# A nanobody against an N-acetyltransferase domain, one substitution at a time

The surface this nanobody covered took in the end of a helix, part of a β-sheet and the loops beside them. The target was an N-acetyltransferase domain-containing protein from Pseudomonadota. Every structure and every effect on binding described here was computed, and none was measured.

Target sequence: MSDIERHVSDTKGRYVLTRDGVEAELTYSIMSPQRIIADHTGVPDALRGSGAGRELVERLVADARAEGVTIIALCPFVRAQASRHPEWADVFS

Starting nanobody: QVQLVESGGGLVQPGRSLRLSCAASGYTLSTYGVAWYRQAPGKQRELVASINPNGRTNYADSVKGRFTISRDNGKNTVYLQMNSLKPEDTAVYYCNVGILGYWGQGTQVTVSS

Numbering runs sequentially along each chain, with no antibody scheme applied. In the starting model, CDR1 lay against the target's Pro33 and Gln34, CDR2 met its Arg65, Ala66 and Gly68, and CDR3 reached its Arg6 and a nonpolar patch. Each variant was made from the running best and compared with it.

## CDR3 and its base

The first variant was I99V. The binder's Ile99 had rested on that nonpolar patch, formed by the target's Ile30, Pro33, Ile36 and Val69. The model estimated that I99V diminished binding, and it could not place the variant with confidence. Valine keeps the branched, greasy character of isoleucine but is one carbon shorter, so it probably filled the patch less well.

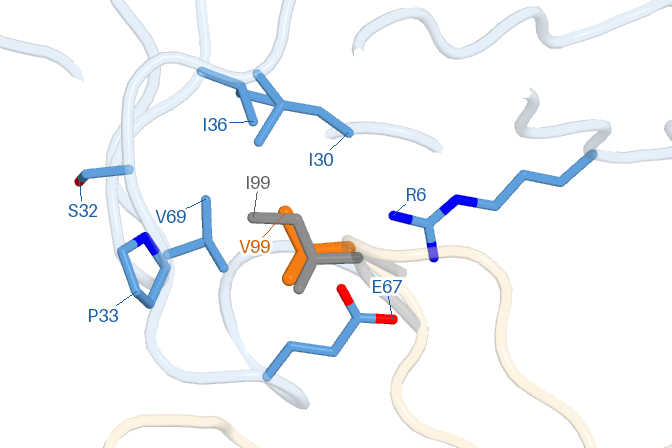
I99V near the target's Ile30, Pro33, Ile36 and Val69, with the old side chain in gray, the new one in orange and target residues in blue. Throughout, dashed lines are the polar contacts of just the one model drawn; the text counts only contacts that most of the models share.

G101K put a long, positively charged side chain on a CDR3 glycine that had only grazed the target's Val8. What it produced was much weaker predicted binding, with no reliable docking. Glycine takes almost no room and allows backbone angles that other residues resist, and either property could have mattered here.

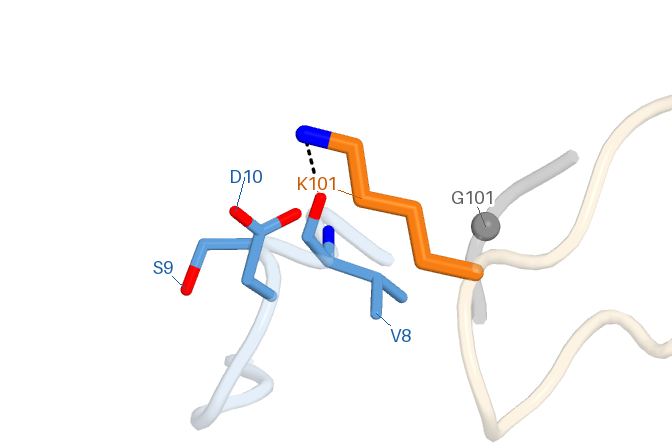
G101K beside the target's Val8, Ser9 and Asp10.

N96S shortened a residue at the base of CDR3, where the asparagine had made no consistent contact with the target. With N96S, predicted binding improved greatly, and this variant became the running best.

The serine itself only brushed the target's Glu67, but the whole nanobody shifted. The binder's Ala35 now leaned on Glu67, its Tyr32 lay against the target's Gln34, and its framework Tyr37 hydrogen-bonded to the target's Arg6. In exchange, the binder's Asn52, Pro53 and Ile99 lost their packing with the target's Gly68, Gln34 and Ile30, respectively. The smaller side chain seems to have let the two surfaces settle into a better fit.

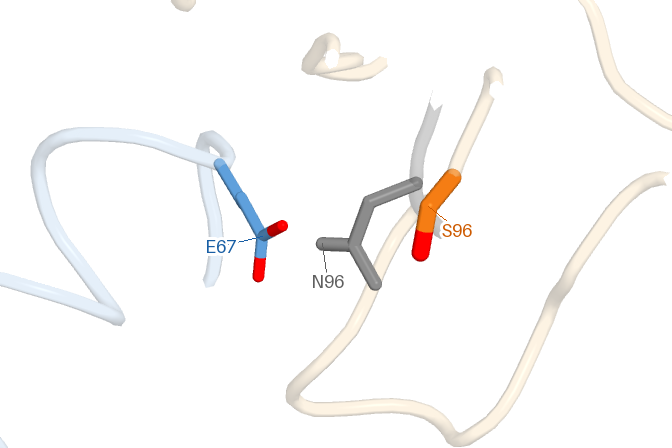
N96S and the target's Glu67.

S96Y then placed an aromatic ring where the new serine had just reached the target's Glu67. Taken alone, this variant was expected to bind far less tightly than the running best, and no dependable complex emerged. Tyrosine retains a hydroxyl but carries it on a large, rigid ring, which probably did not fit between the proteins.

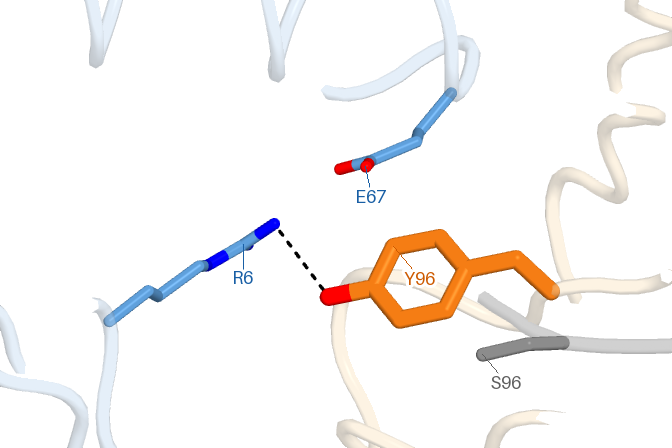
S96Y with the target's Arg6 and Glu67.

G98P changed a CDR3 glycine whose backbone had hydrogen-bonded to both Arg6 and Glu67 of the target. The model estimated a steep drop in binding and found no convincing arrangement for the pair. Proline has no backbone NH to donate and restricts the chain's angles, so it may have spoiled the loop shape those bonds required.

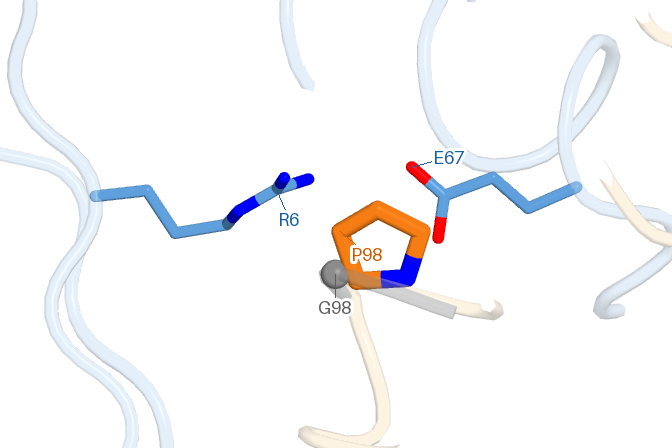
G98P next to the target's Arg6 and Glu67.

## CDR1 and CDR2 at the loop and helix

Y32N exchanged a CDR1 tyrosine, which had lain against the target's Pro33 and Gln34, for a small amide. What it produced was tighter predicted binding, and it joined N96S in the running best. The binder's Asn32 gave up the ring's packing and formed a hydrogen bond to Gln34. Amides can both donate and accept hydrogen bonds, and a compact polar partner apparently suited this target loop better than an aromatic one.

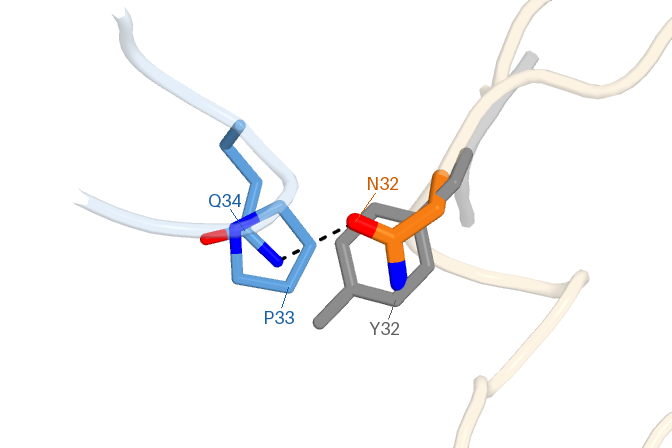
Y32N beside the target's Pro33 and Gln34.

S50R altered CDR2, where Ser50 had nestled against the target's Ala66 and hydrogen-bonded to its backbone. With S50R, predicted binding weakened sharply, and the nanobody's placement became uncertain. A serine can bond to a backbone at very close range, whereas a long, charged arginine probably could not be accommodated so near the helix.

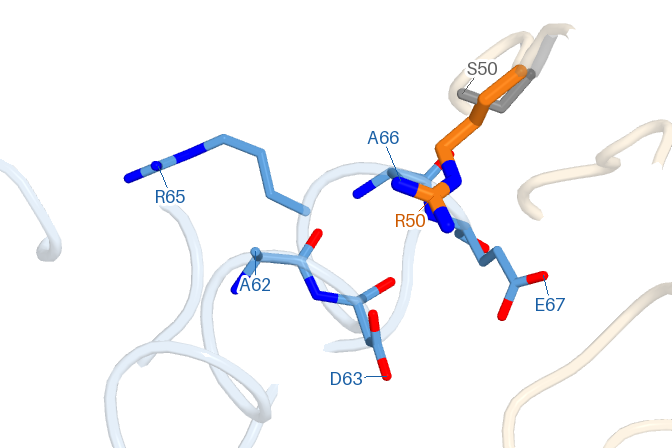
S50R laid onto the earlier design's pose, with the target's helix residues Asp63, Arg65, Ala66 and Glu67.

## The CDR3 tip and the nonpolar patch

I99Q made the tip of CDR3 polar. By this stage the binder's Ile99 was packed among the target's Tyr28, Ile36, Asp63, Ala64, Glu67 and Val69, with its backbone hydrogen-bonded to Tyr28 and Glu67. The I99Q variant was predicted to hold the target much less tightly than the running best.

The glutamine kept those backbone bonds and added hydrogen bonds to the target's Tyr15 and to the backbone of its Leu60 and Ala64. However, it no longer packed against Glu67 or Val69, and the binder's Tyr37 lost its bond to the target's Arg6. A buried amide has to give up its bonds to water, so the new ones may have done little to offset the loss of isoleucine's fit.

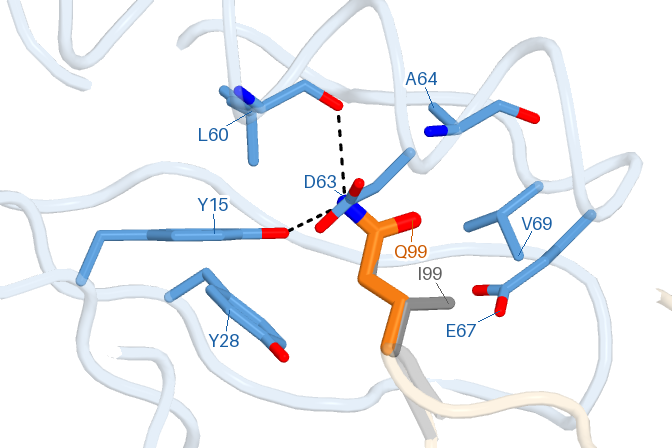
I99Q among the target's Tyr15, Tyr28, Leu60, Ala64, Glu67 and Val69.

I99W put the largest aromatic side chain in place of the same well-enclosed isoleucine. The model estimated that it greatly diminished binding, and gave no trustworthy pose. Hydrophobicity alone appeared insufficient, since a broad, flat indole has a very different shape from a compact branched chain.

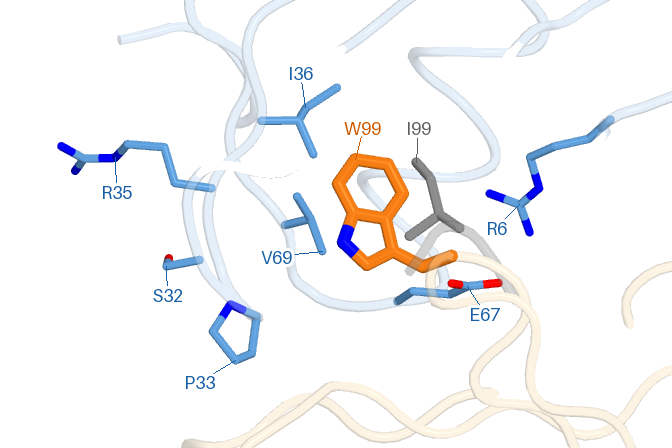
I99W with the target's Pro33, Ile36, Glu67 and Val69.

L100F changed the neighboring leucine, which had covered the target's Ile30, Pro33 and Val69. The predicted result was far weaker binding, without a well-defined complex. Although phenylalanine is also nonpolar, its stiff ring may have been unable to follow the contour that leucine matched.

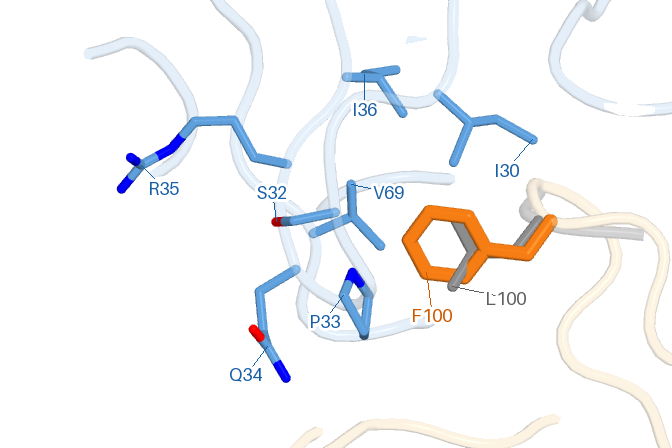
L100F near the target's Ile30, Pro33, Ile36 and Val69.

G101I offered a hydrophobic side chain where the binder's Gly101 had lightly touched the target's Val8. With G101I, modelled binding fell steeply and the docking was again unreliable. Since lysine had fared similarly, charge was unlikely to be the whole explanation. The position more probably needed glycine's small size or flexibility.

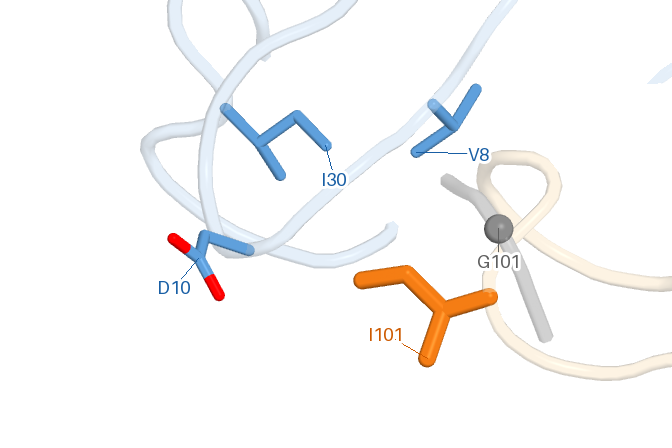
G101I alongside the target's Val8, Asp10 and Ile30.

## Around the helix end at Ala66 and Glu67

S96K introduced a positive charge where the binder's Ser96 had skimmed the target's acidic Glu67. Taken alone, this variant was expected to bind much more loosely than the running best, and the model could not settle on a pose. A salt bridge was plausible on paper, but lysine probably needed more room than the site offered.

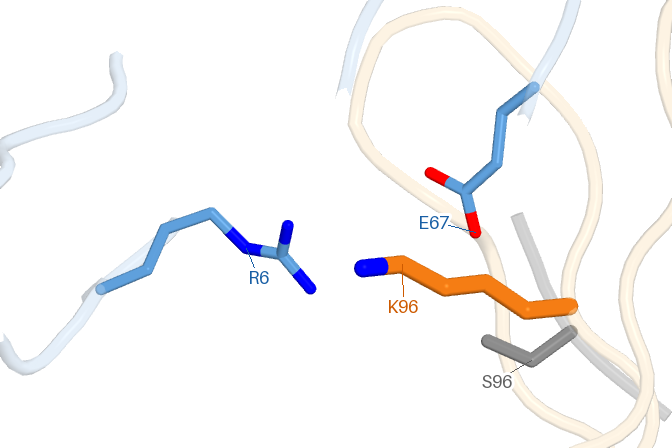
S96K superimposed on the earlier design's pose, with the target's Arg6 and Glu67.

S50D replaced the CDR2 hydroxyl that had bonded to the backbone of the target's Ala66 with a short carboxylate. The model estimated a large loss of binding and produced no credible complex. Aspartate is bigger than serine and normally cannot donate a side-chain hydrogen bond, so it would be a poor substitute if the partner was a backbone carbonyl.

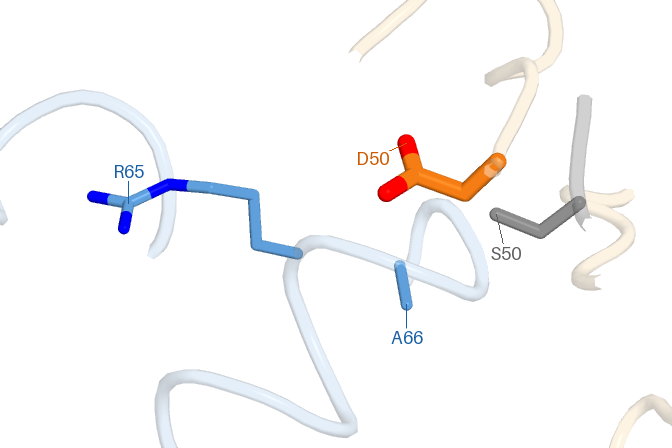
S50D beside the target's Arg65 and Ala66.

I99H put a polar ring in place of the isoleucine lodged between the target's Tyr28, Ile36 and helix end. What it produced was much weaker predicted binding.

The histidine kept the backbone bonds to the target's Tyr28 and Glu67 and added hydrogen bonds to Glu67 and the backbone of Pro33. It still packed against Glu67 and Val69, but no longer against Tyr28, Ile36, Asp63 or Ala64. Elsewhere, the binder's Gln44 and Leu47 picked up contacts with the target's Asp3 and Ala66. Its Tyr37 lost the bond to Arg6, and both Tyr37 and Val97 lost their packing on Glu67. As with glutamine, extra polar contacts apparently could not replace a snug aliphatic fit.

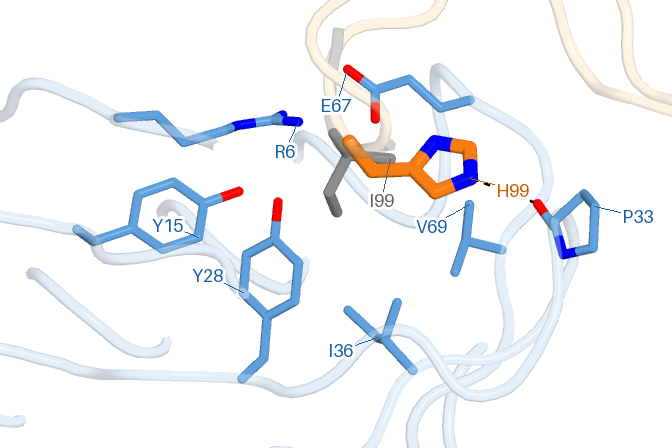
I99H among the target's Tyr28, Pro33, Ile36, Glu67 and Val69.

G98N added an amide side chain to the glycine whose backbone had linked the target's Arg6 and Glu67. With G98N, predicted binding weakened greatly. The asparagine kept the backbone bond to Glu67 and now met Arg6 through its side chain, while the binder's Gly33 gained a backbone bond to Glu67. However, the binder's Tyr37 lost its hold on both target residues, and its Ile99 stopped packing against Glu67. Together with the proline result, this suggested that a side chain here disturbed the surrounding network.

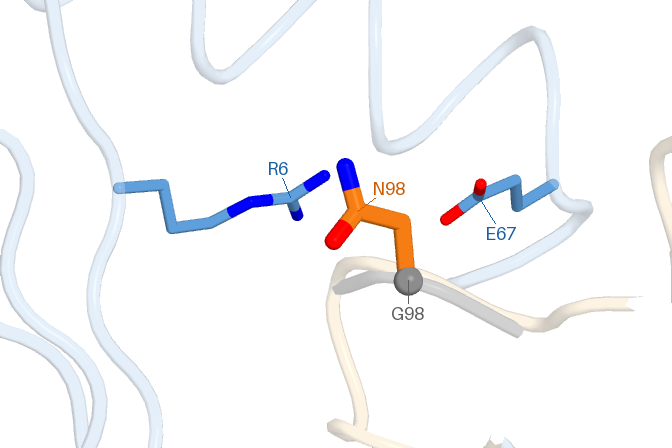
G98N with the target's Arg6 and Glu67.

S96L put a nonpolar branch in place of the serine that had been in faint contact with the target's Glu67. This variant was predicted to bind far less tightly than the running best, and its position on the target was unresolved. Aromatic, charged and aliphatic replacements had now all fared poorly here, which pointed to bulk as the shared problem.

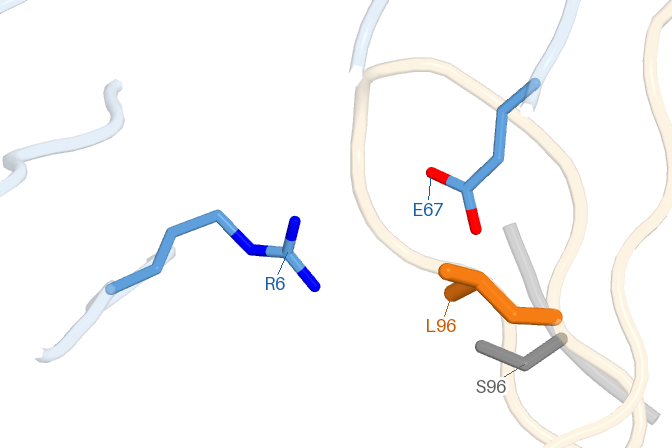
S96L overlaid on the earlier design's pose, near the target's Arg6 and Glu67.

S50E placed a longer acid where the binder's Ser50 had touched and hydrogen-bonded to the target's Ala66. The model estimated that it severely diminished binding, again with no firm pose. Charges of both signs had been unfavorable at this position, although all three replacements were also larger than serine, so size and charge could not be separated.

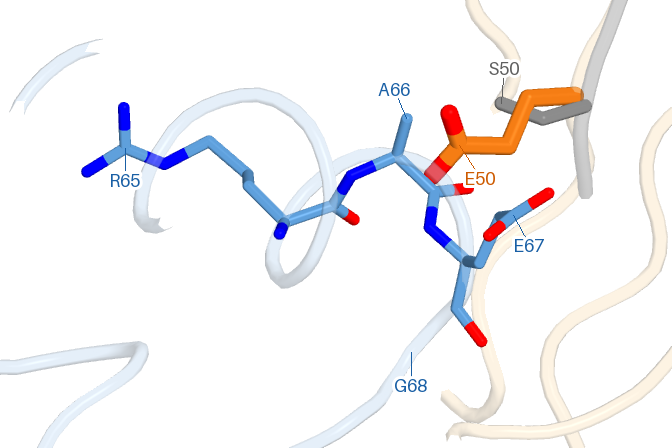
S50E laid onto the earlier design's pose, with the target's Arg65, Ala66, Glu67 and Gly68.

S96G removed the side chain of the serine that had grazed the target's Glu67. What it produced was tighter predicted binding, and it became the running best. The glycine touched Glu67 just as lightly, so the contacts did not explain the gain. It did fit the trend at this position, where serine had outdone asparagine and the bulky residues, suggesting that free space mattered more than a hydroxyl.

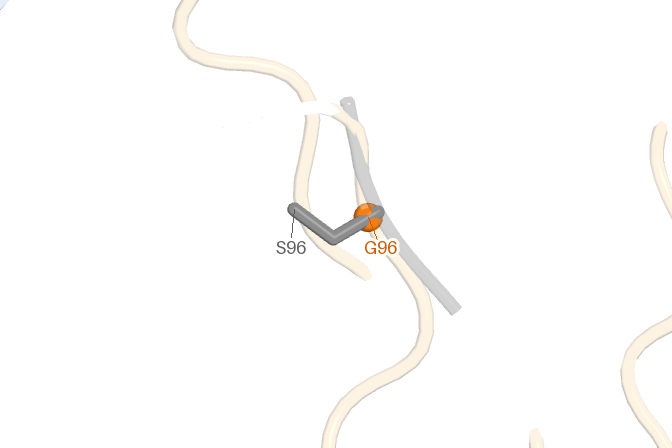
S96G, with no target residue close enough to be drawn.

G33E added an acidic side chain to a CDR1 glycine that had only just reached the target's Glu67. With G33E, predicted binding weakened drastically, and no reliable complex was found. Crowding and repulsion between the two glutamates were both plausible causes, and this one variant could not distinguish them.

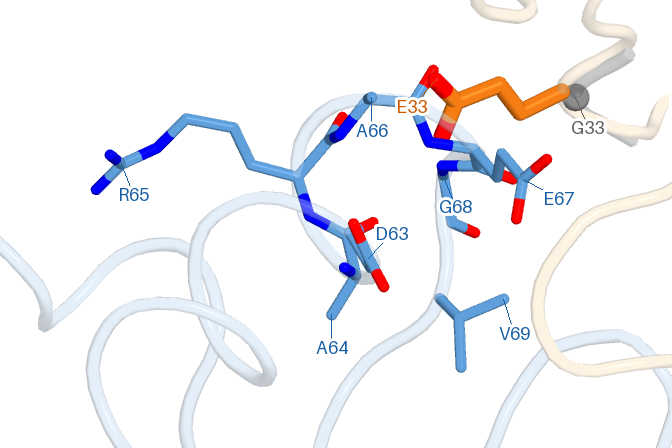
G33E superimposed on the earlier design's pose, with the target's residues Asp63 through Val69.

## What this surface favored in a binder

The best design overall carried Y32N/N96G relative to the start, with position 96 having passed through serine. It was predicted to bind far better than the starting nanobody, and its interface was modelled with confidence.

Final nanobody: QVQLVESGGGLVQPGRSLRLSCAASGYTLSTNGVAWYRQAPGKQRELVASINPNGRTNYADSVKGRFTISRDNGKNTVYLQMNSLKPEDTAVYYCGVGILGYWGQGTQVTVSS

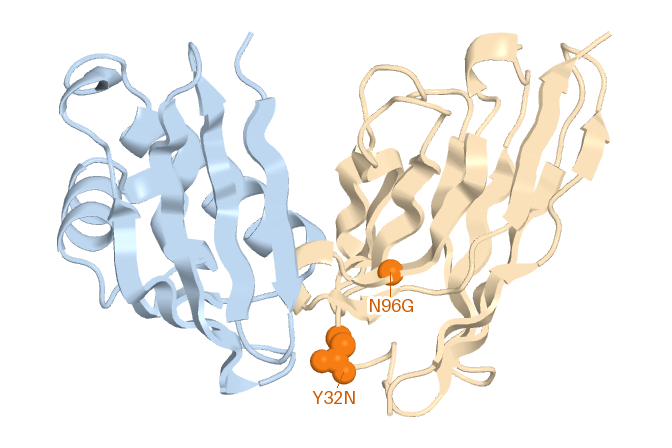
The whole final complex, with the target in pale blue, the binder in pale orange and the side chains that differ from the start as orange spheres.

The predictions favored branched aliphatic residues at the CDR3 tip. The binder's Ile99 filled the space between the target's Tyr28, Ile36, Val69 and helix end, while Leu100 covered the target's Ile30 and Pro33. Shorter, polar and aromatic replacements at 99 all did worse, as did an aromatic ring at 100.

The target's Glu67 was the hub of the modelled interface. The binder's Ala35, Tyr37, Val97 and Ile99 packed around it, and both Tyr37 and the Gly98 backbone hydrogen-bonded to it and to the target's Arg6. The binder's Arg56 also formed a salt bridge with the target's Asp90, despite lying near the like-charged Arg65, but that position was never varied.

Elsewhere, the predictions favored small residues on the binder: asparagine at 32 to bond with the target's Gln34, serine at 50 for the backbone of its Ala66, and glycine at 33, 96, 98 and 101. They argued against adding bulk or charge at the serine and glycine positions, and against trading close packing for extra hydrogen bonds.